A nanobody against a helix and strand surface of FtsZ

The surface covered by this nanobody combines one face of a helix, a neighbouring stretch of β-strand and the loop between them. It belongs to the cell division protein FtsZ from Bacteroidaceae. All structures and binding outcomes here are computed predictions, with no measured affinities behind them.

Target sequence: MEDYGYLVNEHEIECFSHSSSTDELVIRVKEVLDKLGEDLLNSSIDFERFVMIIEYNSQNELMMNEMNPIHEFIVKFVKDKKMCWGLSQHDDIEGVKITLVASK

Starting nanobody: QVQLVESGGALVQPGGSLRLSCAASGRTSGITAVRWYRQAPGKEREWVAYILFRNDKTLYEDSVKGRFTISRDDARNTVYLQMNSLKPEDTAVYYCAADARRGVWYYPYWGQGTQVTVSS

Numbering runs sequentially along each chain and follows no antibody scheme. In the starting model, the binder's CDR1 and CDR2 meet the target helix at M64, N68 and H71, while CDR3 lies along the target strand from C84 to L87. Each variant is made from, and compared with, the best design so far, called the parent sequence.

The first variant substitutes R to G at position 54 in CDR2 and is a far better predicted binder. The arginine rests against target M64, which glycine only grazes. The nanobody shifts: its L52 moves from target M64 to N68 and H71, and its framework Y37 leaves target V75 to hydrogen-bond with the backbone of K79. Removing a long, charged side chain may allow this new seating. G54 is carried forward.

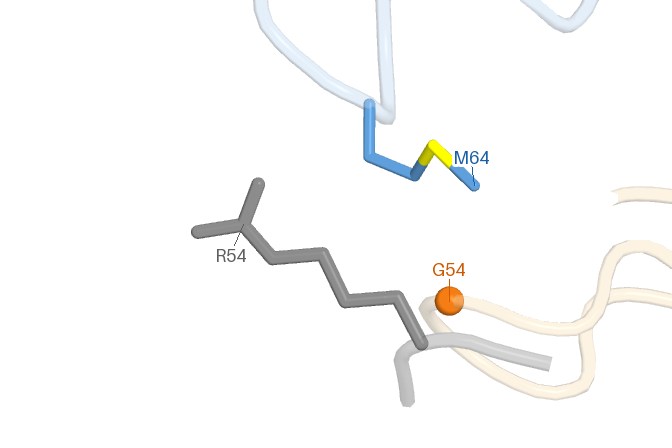
R to G at binder position 54 near target M64, with the old side chain gray, the new one orange and the target residue blue. Each close-up shows one of several predicted models, with close polar atoms joined by dashes; only those that persist from model to model count as bonds in the text.

Combining R to Q at position 102 with Y to G at position 107, both in CDR3, is predicted to be strongly deleterious. Binder R102 has no persistent partner, whereas Y107 hydrogen-bonds to target D3 and lies against Y6 and C84. The variant cannot be placed reliably on the target. Loss of the tyrosine is the likelier cause, although the substitutions are not separated.

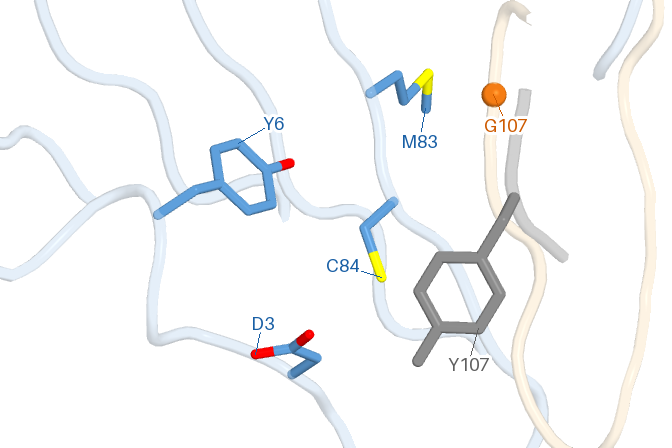
Y to G at binder position 107, with target D3, Y6, M83 and C84.

Y to V at position 106 together with Y to R at position 107 gives a much poorer predicted binder. In the parent sequence, Y106 forms a backbone hydrogen bond with target W85 and packs against W85 and L87. With both neighbouring rings replaced, no dependable binding mode emerges, suggesting that CDR3 needs aromatic surface along this strand.

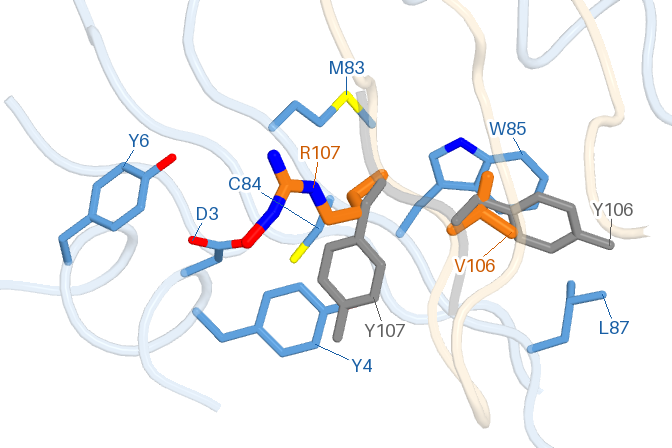
Y to V at binder position 106 and Y to R at 107, with target residues including D3, C84, W85 and L87.

On its own, Y to D at position 106 is predicted to be highly deleterious. The model finds no convincing arrangement for the complex. Aspartate could in principle keep the backbone hydrogen bond, but its short, charged side chain is probably a poor partner for the nonpolar surfaces of target W85 and L87.

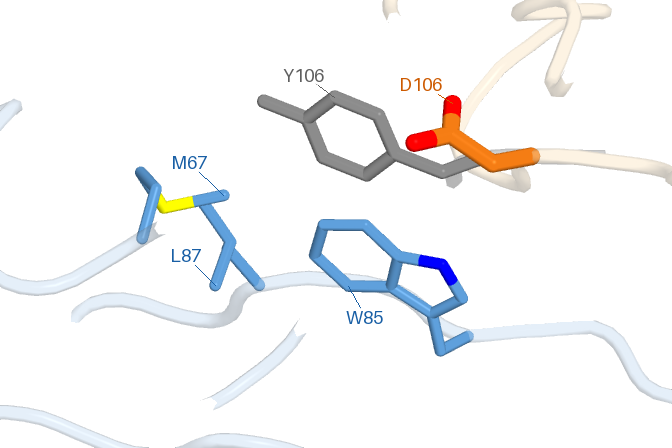
Y to D at binder position 106, with target M67, W85 and L87.

A variant with V to D at position 104 and P to L at position 108 is a far poorer predicted binder. In the parent's CDR3, V104 pairs its backbone with target L87, and P108 contacts target Y6 and M83. The variant has no well-defined placement. Either the added charge or the loss of proline's rigidity could disturb the segment that follows the strand.

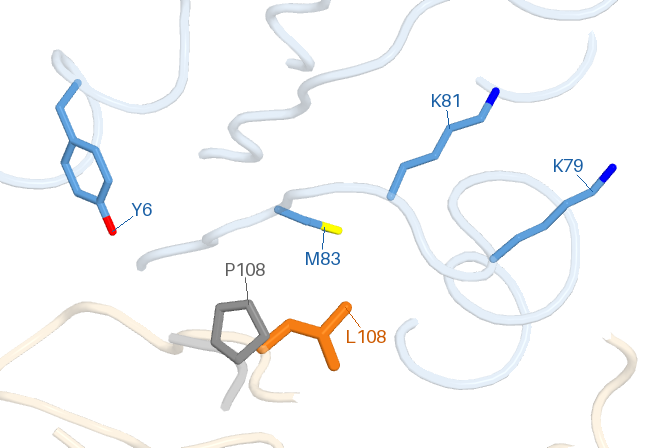
P to L at binder position 108, with target Y6, K79, K81 and M83.

Pairing A to V at position 33 in CDR1 with Y to F at position 106 is predicted to be strongly beneficial. Valine packs against target H71, which alanine scarcely reaches. Phenylalanine keeps the backbone bond to target W85 and the packing against W85 and L87, while binder W105 gains target I53 and loses D3. Fuller contact with the histidine and removal of a hydroxyl near nonpolar groups are both plausible gains, but their shares are unknown. Both substitutions enter the parent sequence.

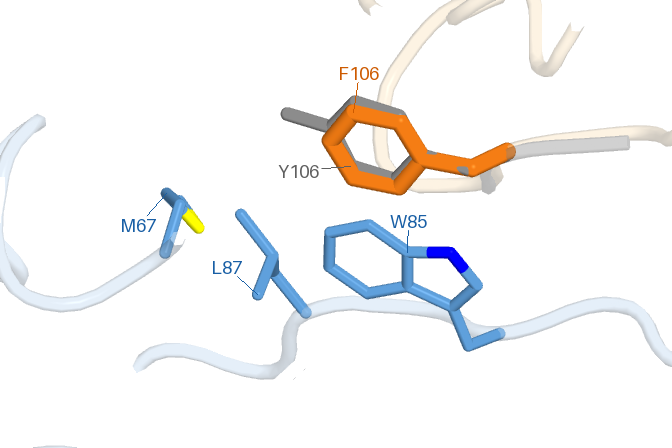
Y to F at binder position 106, with target M67, W85 and L87.

V to S at position 33 yields a much poorer predicted binder. A small polar group replaces the branched hydrocarbon that meets target H71, and the nanobody no longer docks with any certainty. Nonpolar bulk against the histidine ring therefore seems to matter.

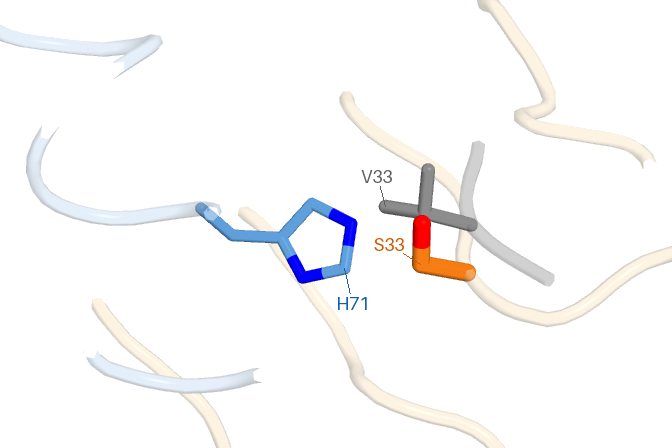
V to S at binder position 33, beside target H71.

The substitution F to V at position 106 is predicted to be severely deleterious. Valine retains the backbone bond and packing with target W85 but loses L87, presumably for lack of reach. The nanobody shifts, separating its V33 from target H71 and its Y37 from target K79 and D80. Backbone pairing alone appears insufficient here.

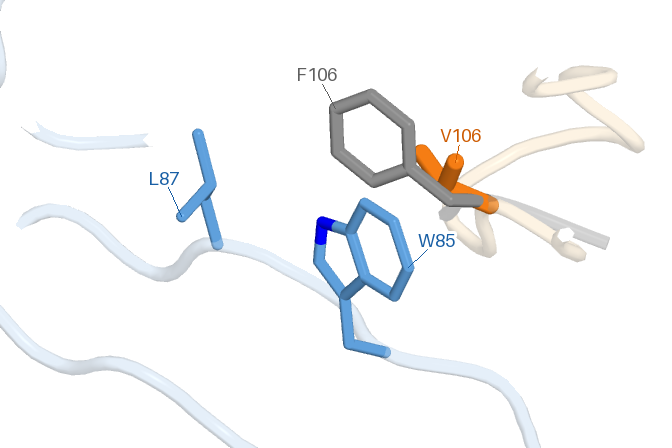
F to V at binder position 106, with target W85 and L87.

With L to N at position 59 in CDR2, the design is a far poorer predicted binder. Leucine only brushes target E72 and asparagine has no stable partner, so local contacts do little to explain the result. The effect may be indirect, since the nanobody moves and gives up the contacts of its V33 with target H71 and its Y37 with target K79 and D80.

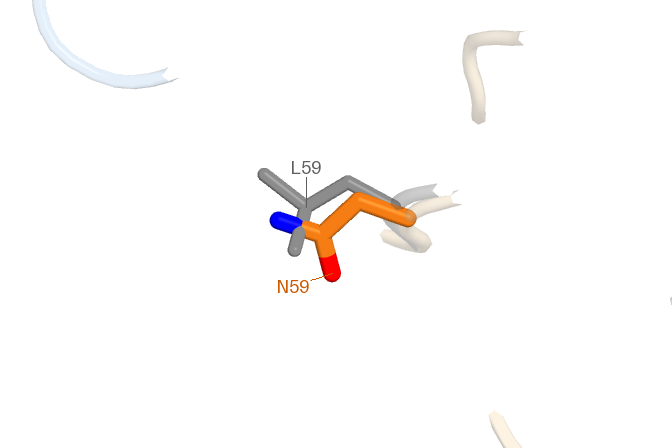
L to N at binder position 59, with the old binder overlaid on the new pose and no target residue near enough to draw.

Changing Y to L at position 50, also in CDR2, is predicted to be strongly deleterious. Tyrosine lies across target H71 and V75, one helical turn apart, while leucine makes only glancing contact with either. The broad ring apparently spans a distance that the smaller side chain cannot.

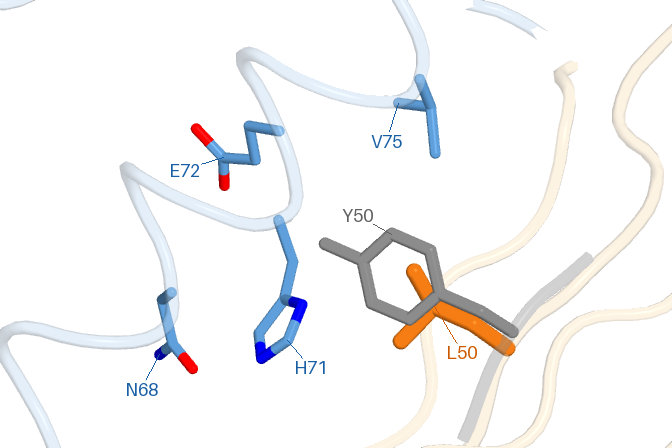
Y to L at binder position 50, with target N68, H71, E72 and V75.

Y to I at position 107 makes a much poorer predicted binder. In the current parent sequence, tyrosine merely skims target E2, D3 and C84, and isoleucine is similarly loose against Y4, M83 and C84. These light contacts do not account for the outcome. A β-branched residue may reshape CDR3, which would fit the shifted complex, where binder V33 and Y37 lose their parental contacts.

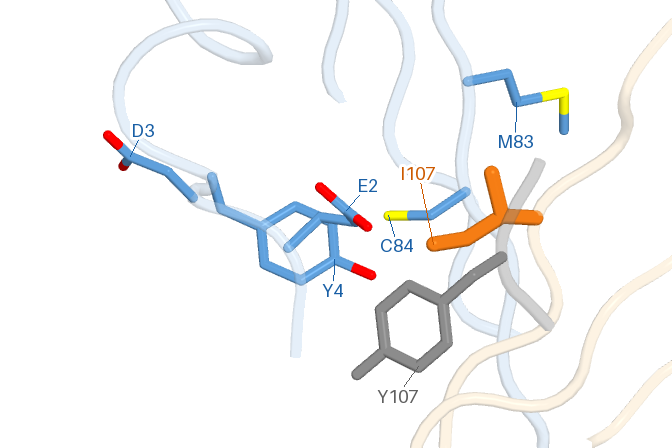
Y to I at binder position 107, with target E2, D3, Y4, M83 and C84.

In CDR1, R to L at position 35 is predicted to be highly deleterious. Arginine sits at the margin of target H71, I74 and V75, whereas leucine packs directly against H71. However, the nanobody is displaced, and its V33 leaves H71 while its Y37 leaves target K79 and D80. A closer local contact can apparently cost more elsewhere than it brings.

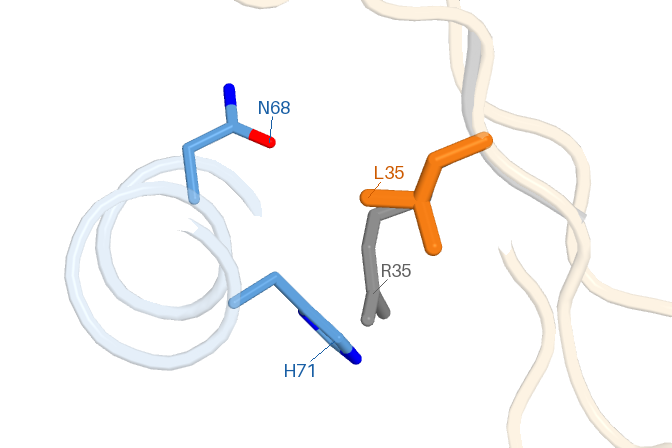
R to L at binder position 35, with target N68 and H71 and the old binder overlaid on the new pose.

Taken alone, P to L at position 108 produces a far poorer predicted binder. Proline's packing against target M83 gives way to marginal contacts with I74, V78, K79, K81 and M83. Binder Y37 also loses target K79 and D80, and binder Y50 loses V75. Proline probably supplies both a compact fit and a useful restraint on the loop.

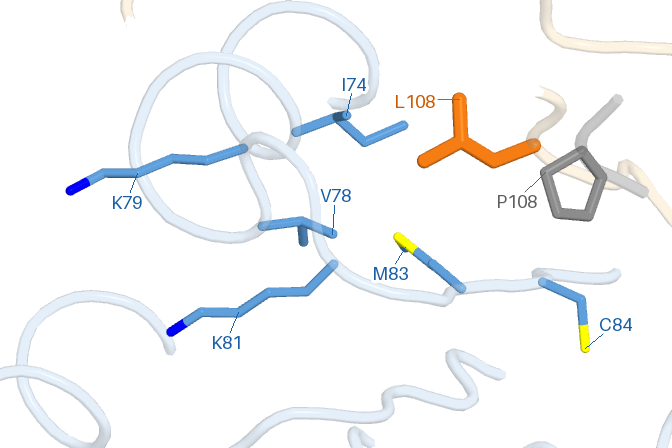
P to L at binder position 108, with target I74, V78, K79, K81, M83 and C84.

Y to K at position 50 is predicted to be deleterious. Lysine forms a hydrogen bond to target N68 in place of the ring's packing against H71 and V75, and the nanobody shifts away from the parental contacts of its V33 and Y37. The new polar interaction seems not to repay these losses.

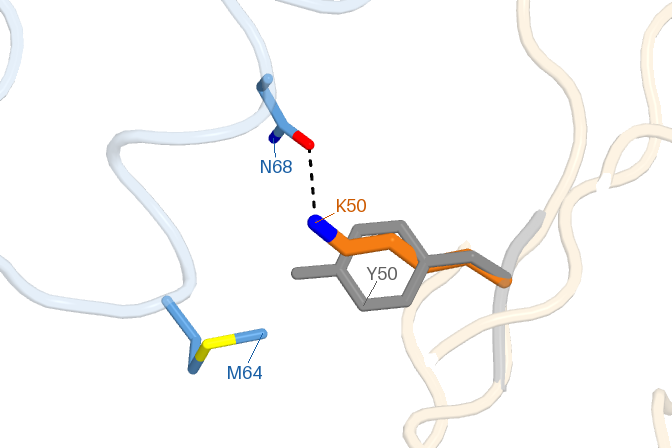
Y to K at binder position 50, with target M64 and N68 and the old binder overlaid on the new pose.

The variant carrying F to Y at position 106 and Y to F at position 107 is a much poorer predicted binder. Binder Y106 holds on to target W85 but loses L87, and F107 settles against target L7 and C84 as the complex rearranges. Tyrosine at 106 does reach L87 in earlier designs, so its hydroxyl need not be the cause, and either substitution may contribute.

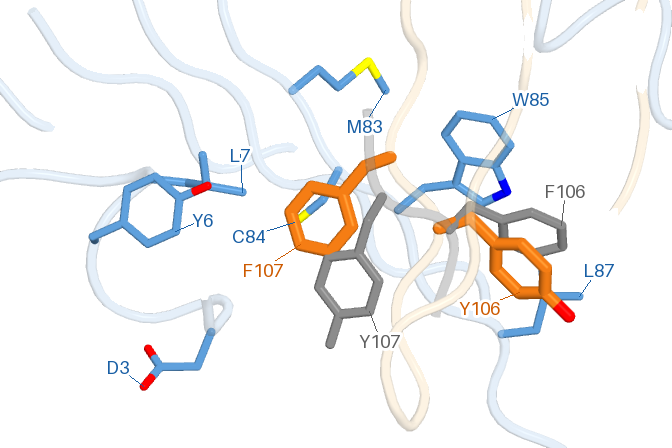
F to Y at binder position 106 and Y to F at 107, with target residues including L7, C84, W85 and L87.

Together, Y to R at position 50 and D to Y at position 99 are predicted to be strongly deleterious. The first removes the ring over target H71 and V75, and the second adds bulk in CDR3 where aspartate lightly touches target H71, I74 and W85. No reliable complex is obtained. The other substitutions at position 50 suggest that losing its tyrosine is at least partly responsible.

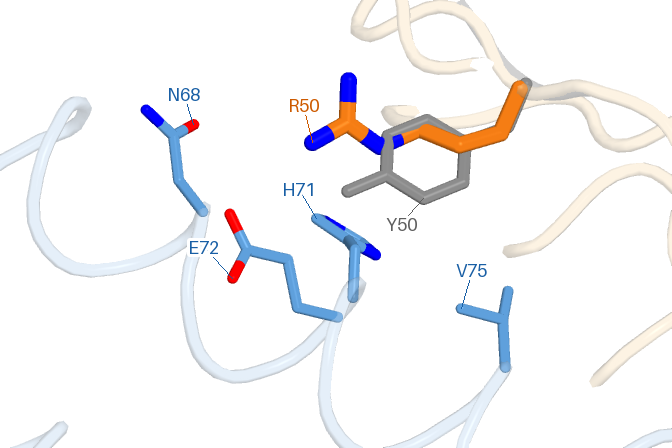
Y to R at binder position 50, with target N68, H71, E72 and V75 and the variant overlaid on the earlier design's pose.

The best design overall carries A to V at position 33, R to G at position 54 and Y to F at position 106. It is a far better predicted binder than the starting nanobody, and its interface is modelled with confidence.

Final nanobody: QVQLVESGGALVQPGGSLRLSCAASGRTSGITVVRWYRQAPGKEREWVAYILFGNDKTLYEDSVKGRFTISRDDARNTVYLQMNSLKPEDTAVYYCAADARRGVWFYPYWGQGTQVTVSS

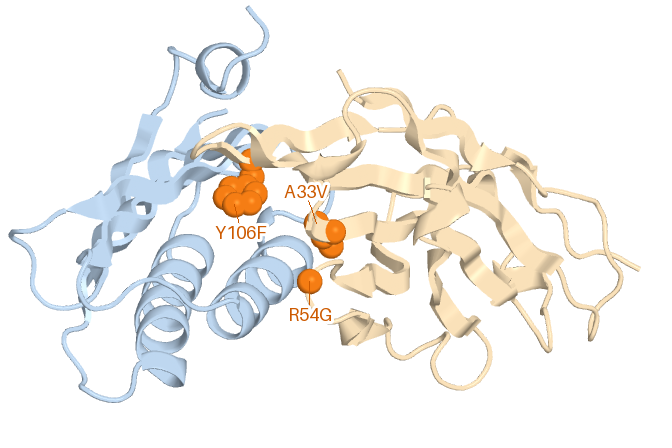
The whole final complex, with the target pale blue, the binder pale orange and side chains that differ from the start as orange spheres.

Along the target strand, the predictions favor a CDR3 that combines backbone pairing with aromatic packing. Binder V104 and F106 hydrogen-bond to the backbones of target L87 and W85, F106 also covers both residues, and W105 lies over target V51, I53 and C84 to G86. Tyrosine is preferred at binder position 107, and proline at 108 against target M83. On the helix, the favored binder has valine at 33 against target H71, tyrosine at 50 across H71 and V75, and glycine rather than arginine at 54. Its framework residues Y37, R45 and W110 hold the target loop at K79 and D80, with a salt bridge from R45 to D80.

The predictions disfavor aliphatic or charged replacements for the binder's rings at 50, 106 and 107, and a small polar residue at 33. They also favor keeping R35 and L59, which make little direct contact but whose replacement changes how the whole nanobody sits on the target.